Fitting a minibinder to a CopG family regulator

How can a small protein cover exposed hydrophobic side chains while accommodating the charges around them? That is the problem posed by this site on a CopG family transcriptional regulator from Actinomycetes, where leucine, isoleucine and alanine lie among acidic and basic residues on a largely helical surface.

Target sequence, possibly a single domain: MADHVVPGEGPMTAVSVSMHSGTIGAVRGRVGKRGVSAYIEAAVQRQIERDNLDELIVAAEAEHGALTPEEISAKRKQLAAARERHHPGAA

Starting binder, with three helices: QDEKAEILLIQLEKAIEQGGGKASDAIIEIKEKLERALESDSAADYADALRFAQEHKDEIKRFFAEVGRRRQ

Modelled complex:
Amino acid sequence: MADHVVPGEGPMTAVSVSMHSGTIGAVRGRVGKRGVSAYIEAAVQRQIERDNLDELIVAAEAEHGALTPEEISAKRKQLAAARERHHPGAA
Amino acid sequence: QDEKAEILLIQLEKAIEQGGGKASDAIIEIKEKLERALESDSAADYADALRFAQEHKDEIKRFFAEVGRRRQ
Repeated sequence: MADHVVPGEGPMTAVSVSMHSGTIGAVRGRVGKRGVSAYIEAAVQRQIERDNLDELIVAAEAEHGALTPEEISAKRKQLAAARERHHPGAA
Repeated sequence: QDEKAEILLIQLEKAIEQGGGKASDAIIEIKEKLERALESDSAADYADALRFAQEHKDEIKRFFAEVGRRRQ
């Protein structure tokens, strides 16, 4: 299997970890004992996604600098307009 | 997550414009996937875009570096 770089895919692999009892207790309270592994897997996948985005943003900022609030605001207006064209009156 | 996706989309758009149409198919595809995700605000579309970006992370980094060199 050469797919280790794709989070969420591939065969299940057992690992041993230690966590504070309060952390595990909170997880068990939310999802029950049978849901703990799924909860942790999902949380780790979300963290990996955030880390990958951070890496790409850092690479982009090294070449173009950080975006200004005006650039971000302009894009948000553009996206809001596009959402209206795709979902008119959907509110 | 959606804020970071917005930032990456804008940076990709700027780099594609500066690259004069030289962006590979993968670069164009991640830009389109991010755009779709941000327009739909769908968790599935975000996951698809982020998974594709992860699969092509090194190519995206190289693209940013290449465009930056030409600008300088």

All structures and binding outcomes here are computed, and none has been checked by experiment.

At the start, binder helix 1 runs past target Ile57, Leu67 and Lys75, helix 2 meets target Leu79 and Ala82, and helix 3 lies along target Leu53, Leu56 and Ala60. Each mutant is built on the baseline, the best design so far, and compared with it. Residues belong to the binder unless marked as the target's.

1. Problem: Do Gln11Asn, Lys57Trp, Lys61Met and Gly68Tyr give the target a stronger partner than the starting baseline? Solution: No, a far weaker one is predicted. In the baseline, Gln11 hydrogen-bonds to the target backbone, and both lysines, on helix 3, form salt bridges with target Glu55. The mutant cannot be placed reliably, so its contacts are unknown. Removing both charges may contribute. The baseline stands.

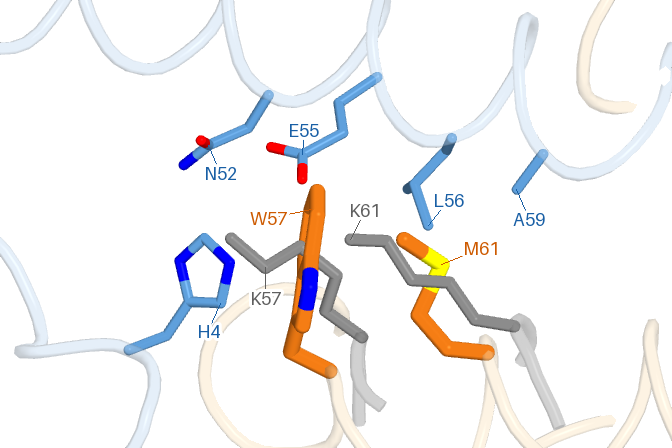
Lys57Trp and Lys61Met near target Asn52, Glu55 and Leu56, with old side chains gray, new ones orange and target residues blue. Here and below, any dashes link polar atoms that lie close in one sampled model; the description keeps to bonds found in a majority of the models.

2. Problem: What is the call on Leu50Phe with Gln54Phe: keep, cut or indifferent? Solution: Keep; predicted binding improves. On helix 3, Phe50 retains leucine's contact with target Leu53 and adds target Glu49. Phe54 retains glutamine's contacts with target Pro7 and Asn52 and adds target Val6 and Ile48. The rings probably bury more surface, outweighing the hydrogen bond Lys57 loses to target Asn52. This becomes the baseline.

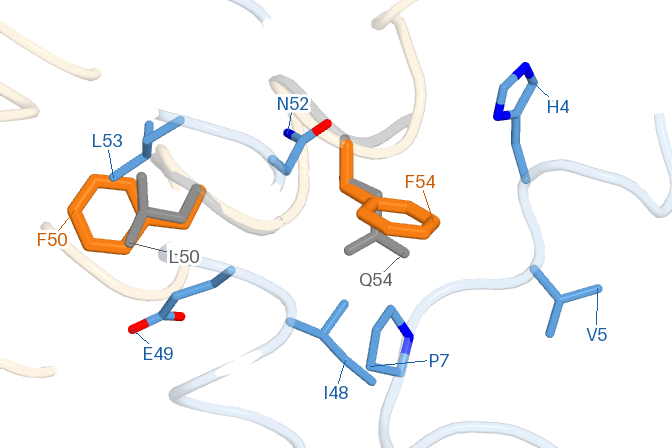
Gln54Phe and Leu50Phe beside target Pro7, Ile48, Glu49, Asn52 and Leu53.

3. Problem: How does binding shift, if at all, with Glu13Asp and Lys57Phe? Solution: It is predicted to stay about level. Asp13 preserves helix 1's salt bridge to target Lys75. Phe57 gives up the bridge to target Glu55 but reaches target Asn52 and Leu56, perhaps an even trade of charge pairing for packing. Neither mutation is kept.

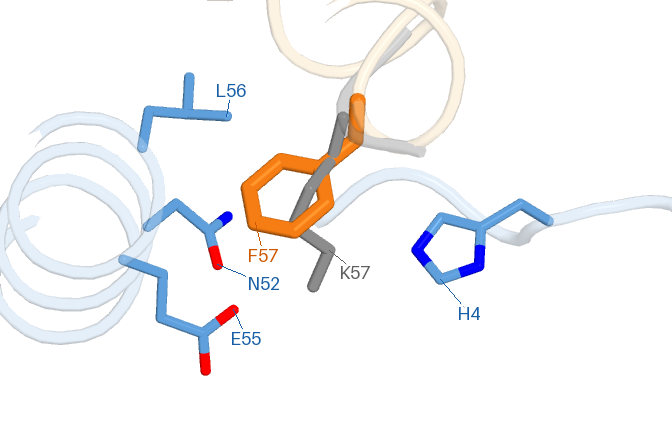
Lys57Phe among target His4, Asn52, Glu55 and Leu56.

4. Problem: Would Glu3Arg and Gln18Asn hurt how this binder sticks? Solution: No, the prediction shows no real effect. On helix 1, Arg3 puts a positive charge near target Arg76, which glutamate only grazed, and the shorter Asn18 loses the hydrogen bond to target His64. Both look unfavorable, so these positions may matter little. The baseline is unchanged.

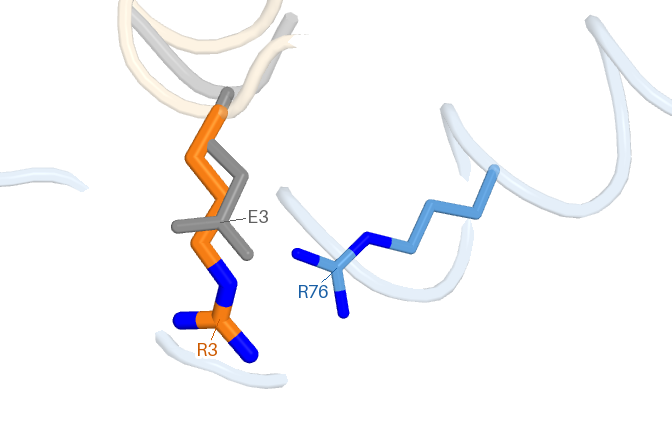
Glu3Arg next to target Arg76.

5. Problem: Does the mutant with Gln1Ile and Lys14Asn retain less affinity than the baseline? Solution: Yes, it is predicted to retain less. Position 1, at the chain's tip, hardly meets the target either way. On helix 1, Asn14 loses lysine's salt bridge to target Glu71 and offers little packing in exchange, which seems the likelier cause. Both are dropped.

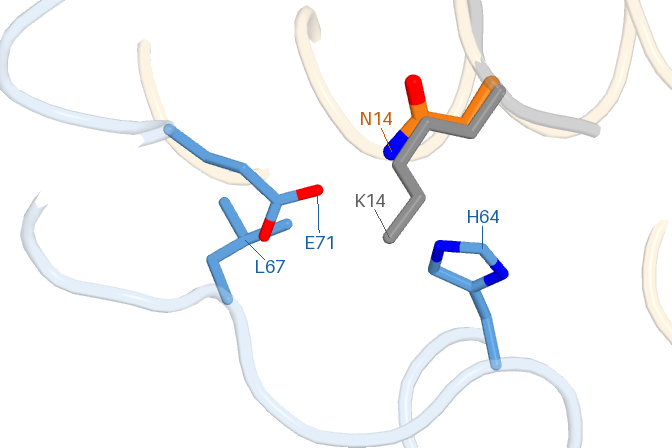
Lys14Asn near target His64, Leu67 and Glu71.

6. Problem: Do Leu8Met and Glu55Asp give the target a stronger partner? Solution: No, a much weaker one, as modelled. Met8 on helix 1 still meets target Leu56 and adds target Leu53. On helix 3, Asp55 loses glutamate's contact with target Val6, while Phe54 leaves target Ile48. These small changes do not explain so large a drop. The mutant is discarded.

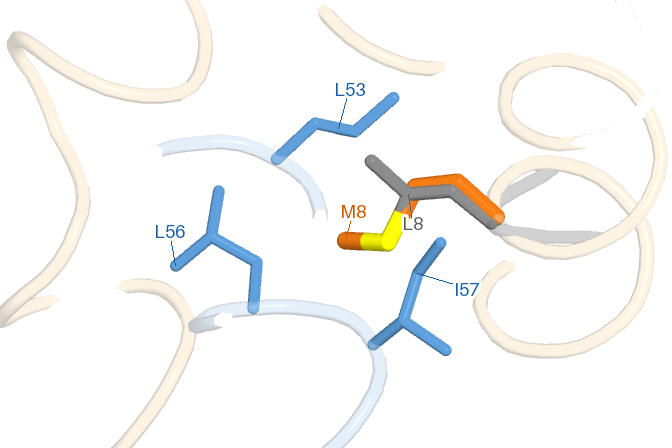
Leu8Met beside target Leu53, Leu56 and Ile57.

7. Problem: Keep, cut or indifferent for Leu9Ser with Lys57Phe? Solution: Indifferent; computed binding is flat. The small Ser9 on helix 1 largely loses leucine's contact with target Lys75, which gains a salt bridge from binder Glu35. Phe57 again swaps its bridge for contact with target Asn52 and Leu56. Gains may offset losses, and the baseline stays.

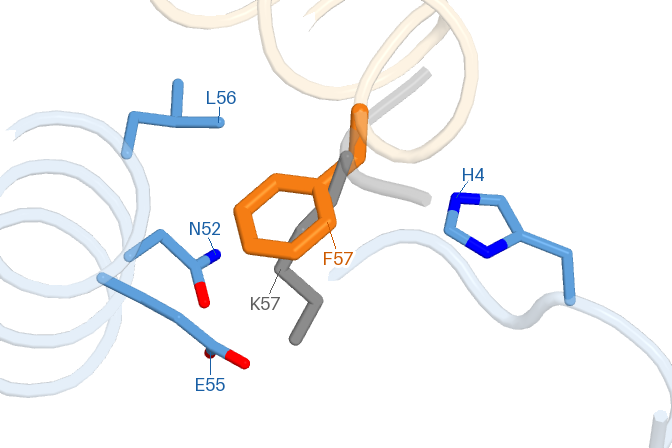
Lys57Phe with target Asn52, Glu55 and Leu56.

8. Problem: Which way, if any, does binding move with Asp2Glu, Lys4Arg, Glu6Ala and Glu55Gln? Solution: The prediction shifts downward. Arg4 reproduces lysine's contacts, including the salt bridge to target Asp54. Ala6 surrenders helix 1's bridge to target Arg76, and Glu2 takes it over, abandoning target Arg50. Gln55 loses target Val6. Poorer charge pairing is a plausible cause, but no mutation is isolated. None is kept.

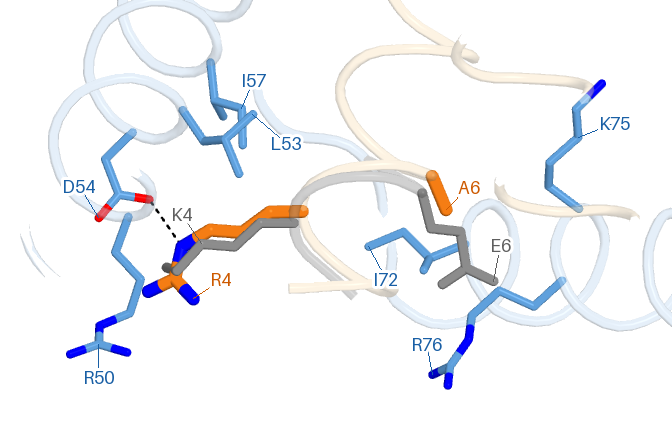
Lys4Arg and Glu6Ala near target Arg50, Asp54, Ile57 and Arg76.

9. Problem: Would Gln1His and Glu39Gln weaken the binder's hold? Solution: No, little effect is expected. Position 1 remains at the fringe, and Gln39 on helix 2 rests against target Ala82 just as glutamate does, suggesting that this contact needs no charge. The baseline remains.

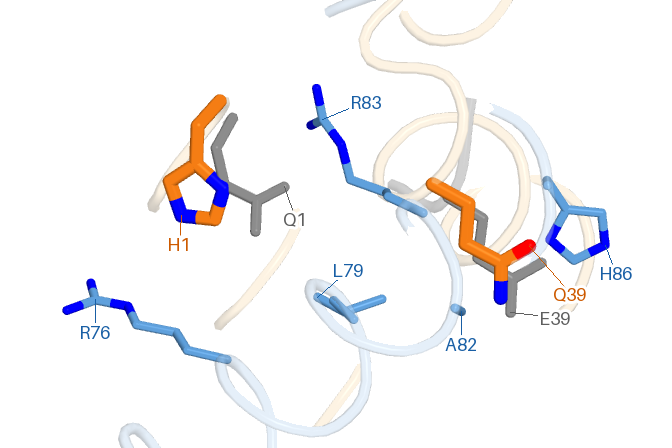
Glu39Gln and Gln1His with target Arg76, Ala82 and Arg83.

10. Problem: Do Asp58Gly and Arg71Tyr leave less affinity than the baseline has? Solution: No, predicted affinity is about the same. Helix 3 loses the hydrogen bonds from Asp58 to target His4 and from Arg71 to the backbone of target Glu63, and neither replacement makes a lasting contact. Such bonds may be worth little where water competes for them. Neither mutation carries forward.

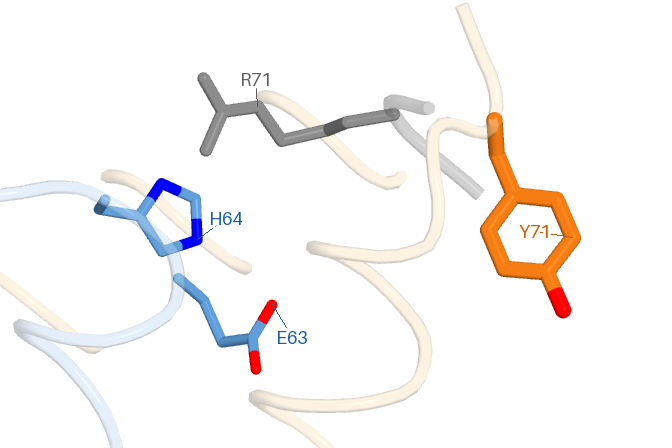
Arg71Tyr near target Glu63 and His64.

11. Problem: Do Ile7Leu, Gln11His, Phe54Pro and Glu55Lys make a stronger partner? Solution: No, an equivalent one is predicted. Leu7 adds target Ile72, His11 keeps its packing but loses a hydrogen bond to the target backbone, and Pro54 retains only target Asn52. Lys55 still touches target Val6 and removes a like charge near target Glu9. Proline usually strains a helix, so compensation is possible. The baseline holds.

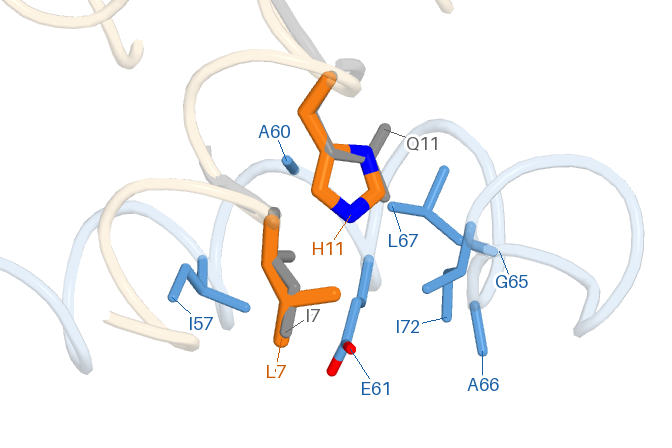
Gln11His and Ile7Leu among target Ile57, Ala60, Leu67 and Ile72.

12. Problem: What is the call on Leu9Phe, Lys14Leu, Glu39Ile and Asp58Leu? Solution: Keep; modelled binding improves. Position 9 moves from target Lys75 to target Leu79, and Leu14 replaces the salt bridge to target Glu71 with packing. Position 39 extends from target Ala82 to target Arg83 and His86, and its backbone hydrogen-bonds to target His87. Leu58 loses target His4. Broader nonpolar contact probably helps, though the credit cannot be divided. All four enter the baseline.

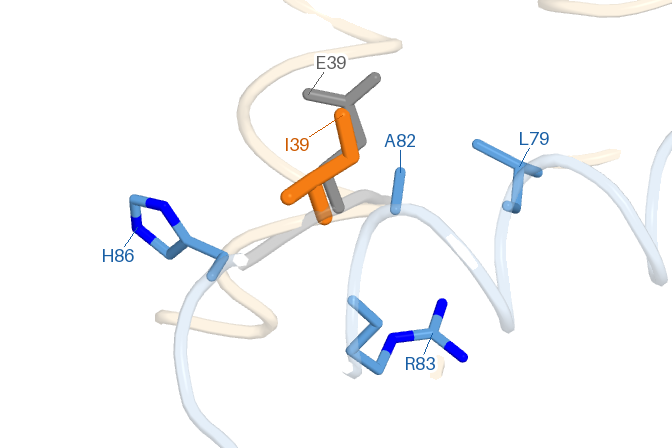
Glu39Ile beside target Leu79, Ala82, Arg83 and His86.

13. Problem: How does binding respond to Leu14Arg and Gln18Arg? Solution: It does not appreciably shift in the prediction. Arg14 restores the salt bridge to target Glu71, and both arginines hydrogen-bond to the backbone of target His64, a residue Gln18 only brushed. The cost of stripping water from these charges may cancel the gain. Neither is adopted.

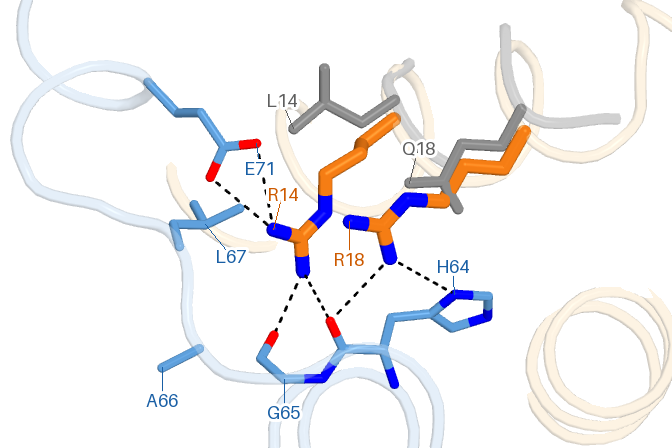
Leu14Arg and Gln18Arg near target His64, Gly65 and Glu71.

14. Problem: Would Ser40Thr and Gly68Ala hurt binding? Solution: No, they are predicted to help. Glancing contacts become snug ones: Thr40 on helix 2 settles against target His86, and Ala68 on helix 3 against target Glu63 and His64. Each adds a methyl group that may fill a small gap, and alanine also favors a helix more than glycine does. The pair joins the baseline.

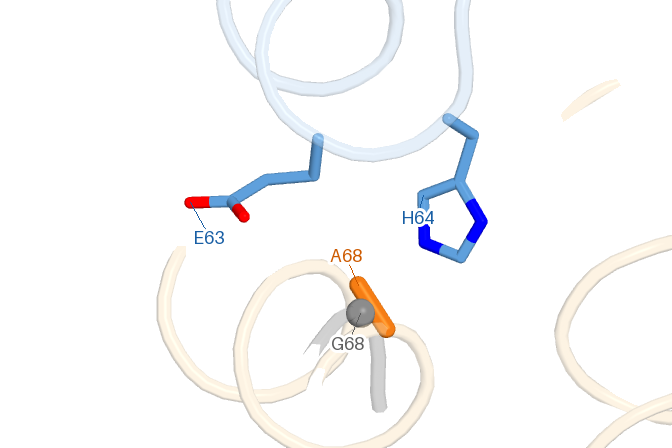
Gly68Ala beside target Glu63 and His64.

15. Problem: Does the mutant with Glu13Lys and Leu14Val retain less affinity? Solution: Yes, its computed affinity is lower. Lys13 still lies against target Lys75, but like charges replace a salt bridge. Val14 keeps target Glu71 and adds target Leu67 and Lys75, so the charge reversal is the more plausible cause. Both are rejected.

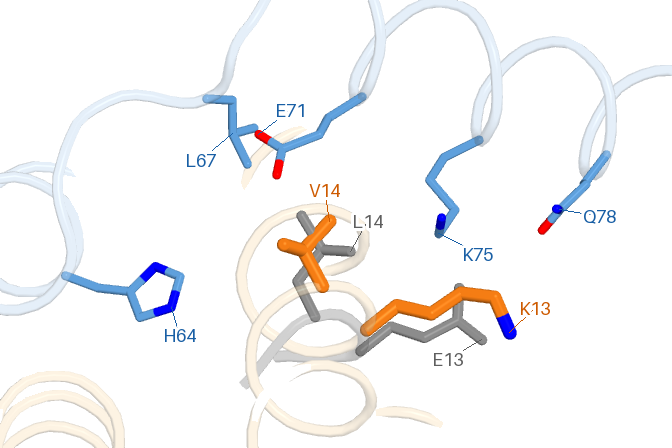
Leu14Val and Glu13Lys near target Leu67, Glu71 and Lys75.

16. Problem: Do Asp41Glu and Ala65Asn offer the target a stronger partner? Solution: No, the prediction is far weaker. Glu41 reaches from a loop to form a salt bridge with target Arg83 that aspartate lacked. However, Asn65 on helix 3 loses alanine's close fit to target Glu63, while Asp2 parts from target Arg50 and Phe9 from target Leu79. The binder may sit differently overall. The baseline stands.

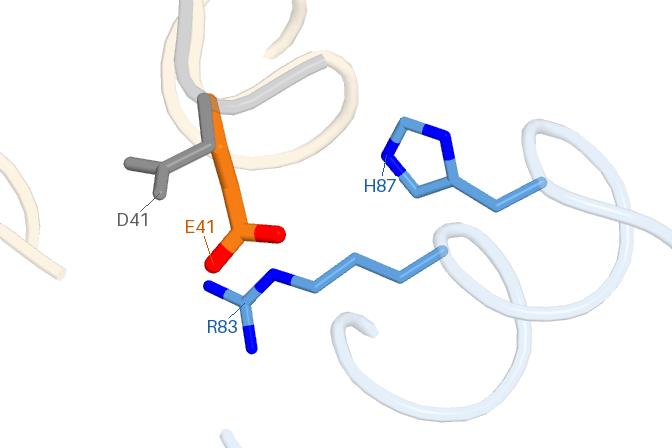
Asp41Glu near target Arg83 and His87.

17. Problem: Keep, cut or indifferent for Asp2Ala, Leu8Phe, Gln11Lys and Ile39Thr? Solution: Cut; predicted binding worsens sharply. In the baseline these positions meet target Arg50, Leu56, Ala60 and Ala82, respectively, among others. No trustworthy arrangement emerges for the mutant, so crowding at position 8 or a buried charge at position 11 remains conjecture.

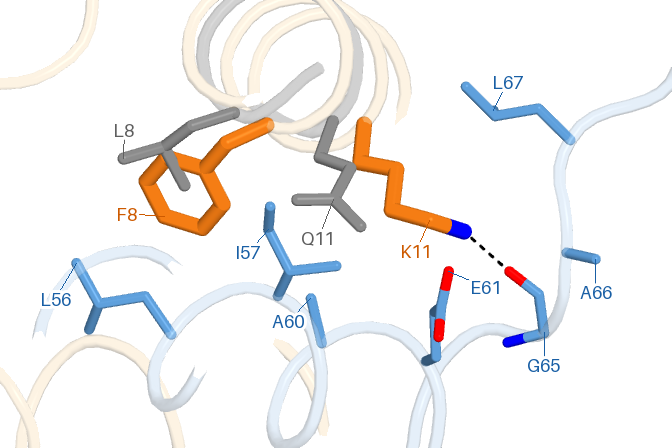
Gln11Lys and Leu8Phe with target Leu56, Ile57, Ala60 and Leu67.

18. Problem: How does binding shift, if at all, with Ile10Val and Phe54Leu? Solution: It is predicted to fall steeply. Val10 on helix 1 keeps target Leu67 and Lys75, although nearby Ile7 loses the former. Leu54 keeps target Glu49 and Asn52 but misses target Leu53 and Leu56, which the ring now covers. Thinner packing may matter, yet mutant 11 tolerates proline at 54, so losing the ring is not a sufficient explanation. Neither is kept.

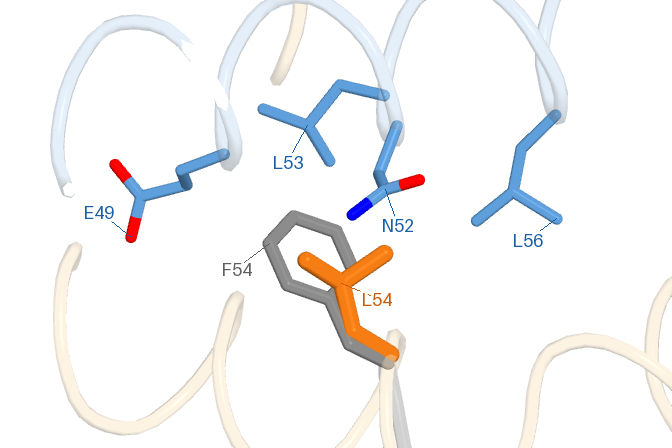
Phe54Leu among target Glu49, Asn52, Leu53 and Leu56.

19. Problem: Would Thr40Arg and Lys61Arg hurt how the binder sticks? Solution: Yes, they are predicted to hurt greatly. Arg40 still meets target His86. Arg61 keeps the salt bridge to target Glu55 but loses lysine's packing against target Glu55 and Leu56, while Phe54 loses target Glu49 and Leu53. The bulkier side chains may disturb the fit. Both are dropped.

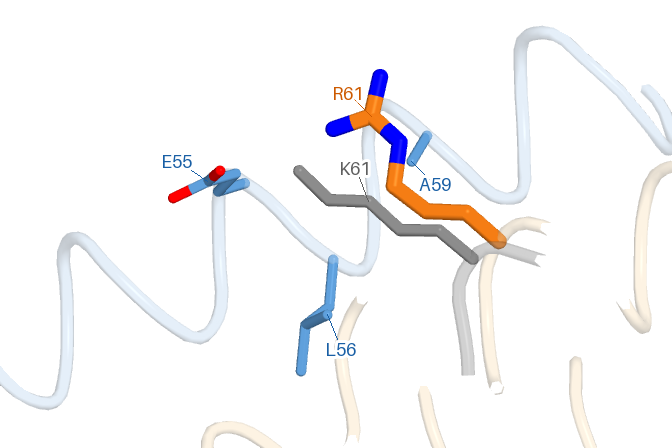
Lys61Arg beside target Glu55, Leu56 and Ala59.

The best design is mutant 14, predicted to bind far better than the start. It carries Leu9Phe, Lys14Leu, Glu39Ile, Ser40Thr, Leu50Phe, Gln54Phe, Asp58Leu and Gly68Ala.

Final sequence: QDEKAEILFIQLELAIEQGGGKASDAIIEIKEKLERALITDSAADYADAFRFAFEHKLEIKRFFAEVARRRQ

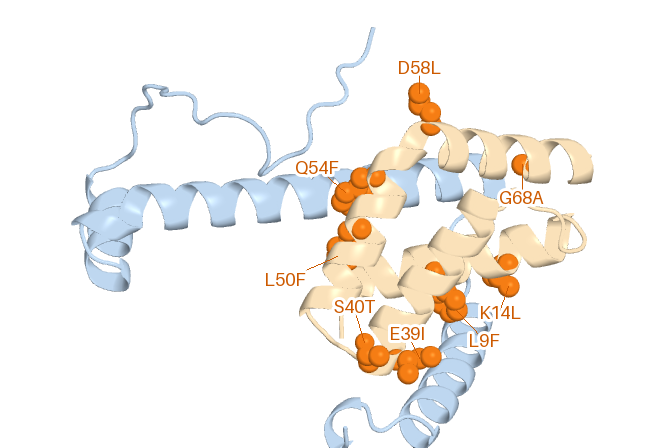
The final complex, with the target pale blue, the binder pale orange and side chains that differ from the start as orange spheres.

For this target, the predictions favor broad nonpolar coverage from all three helices. On helix 3, that means aromatic Phe50 and Phe54 over target Leu53, with small Ala65 and Ala68 against target Glu63. On helix 1, aliphatic Ile7, Leu8 and Ile10 cover target Leu56, Ile57 and Leu67, Gln11 hydrogen-bonds to the target backbone, and Phe9 reaches target Leu79. On helix 2, branched Ile39 and Thr40 meet target His86.

Around that surface, the favored designs keep complementary charges: Asp2, Glu6 and Glu13 face target Arg50, Arg76 and Lys75, while Lys4 and Lys61 face target Asp54 and Glu55. Extra polar contacts do not reliably improve predicted binding. The predictions argue against a positive charge at 13, asparagine at 14 or 65, larger residues at 8, shrinking 10 and 54 together, and paired arginines at 40 and 61. Because every mutant combines mutations, each preference at a single position remains an inference.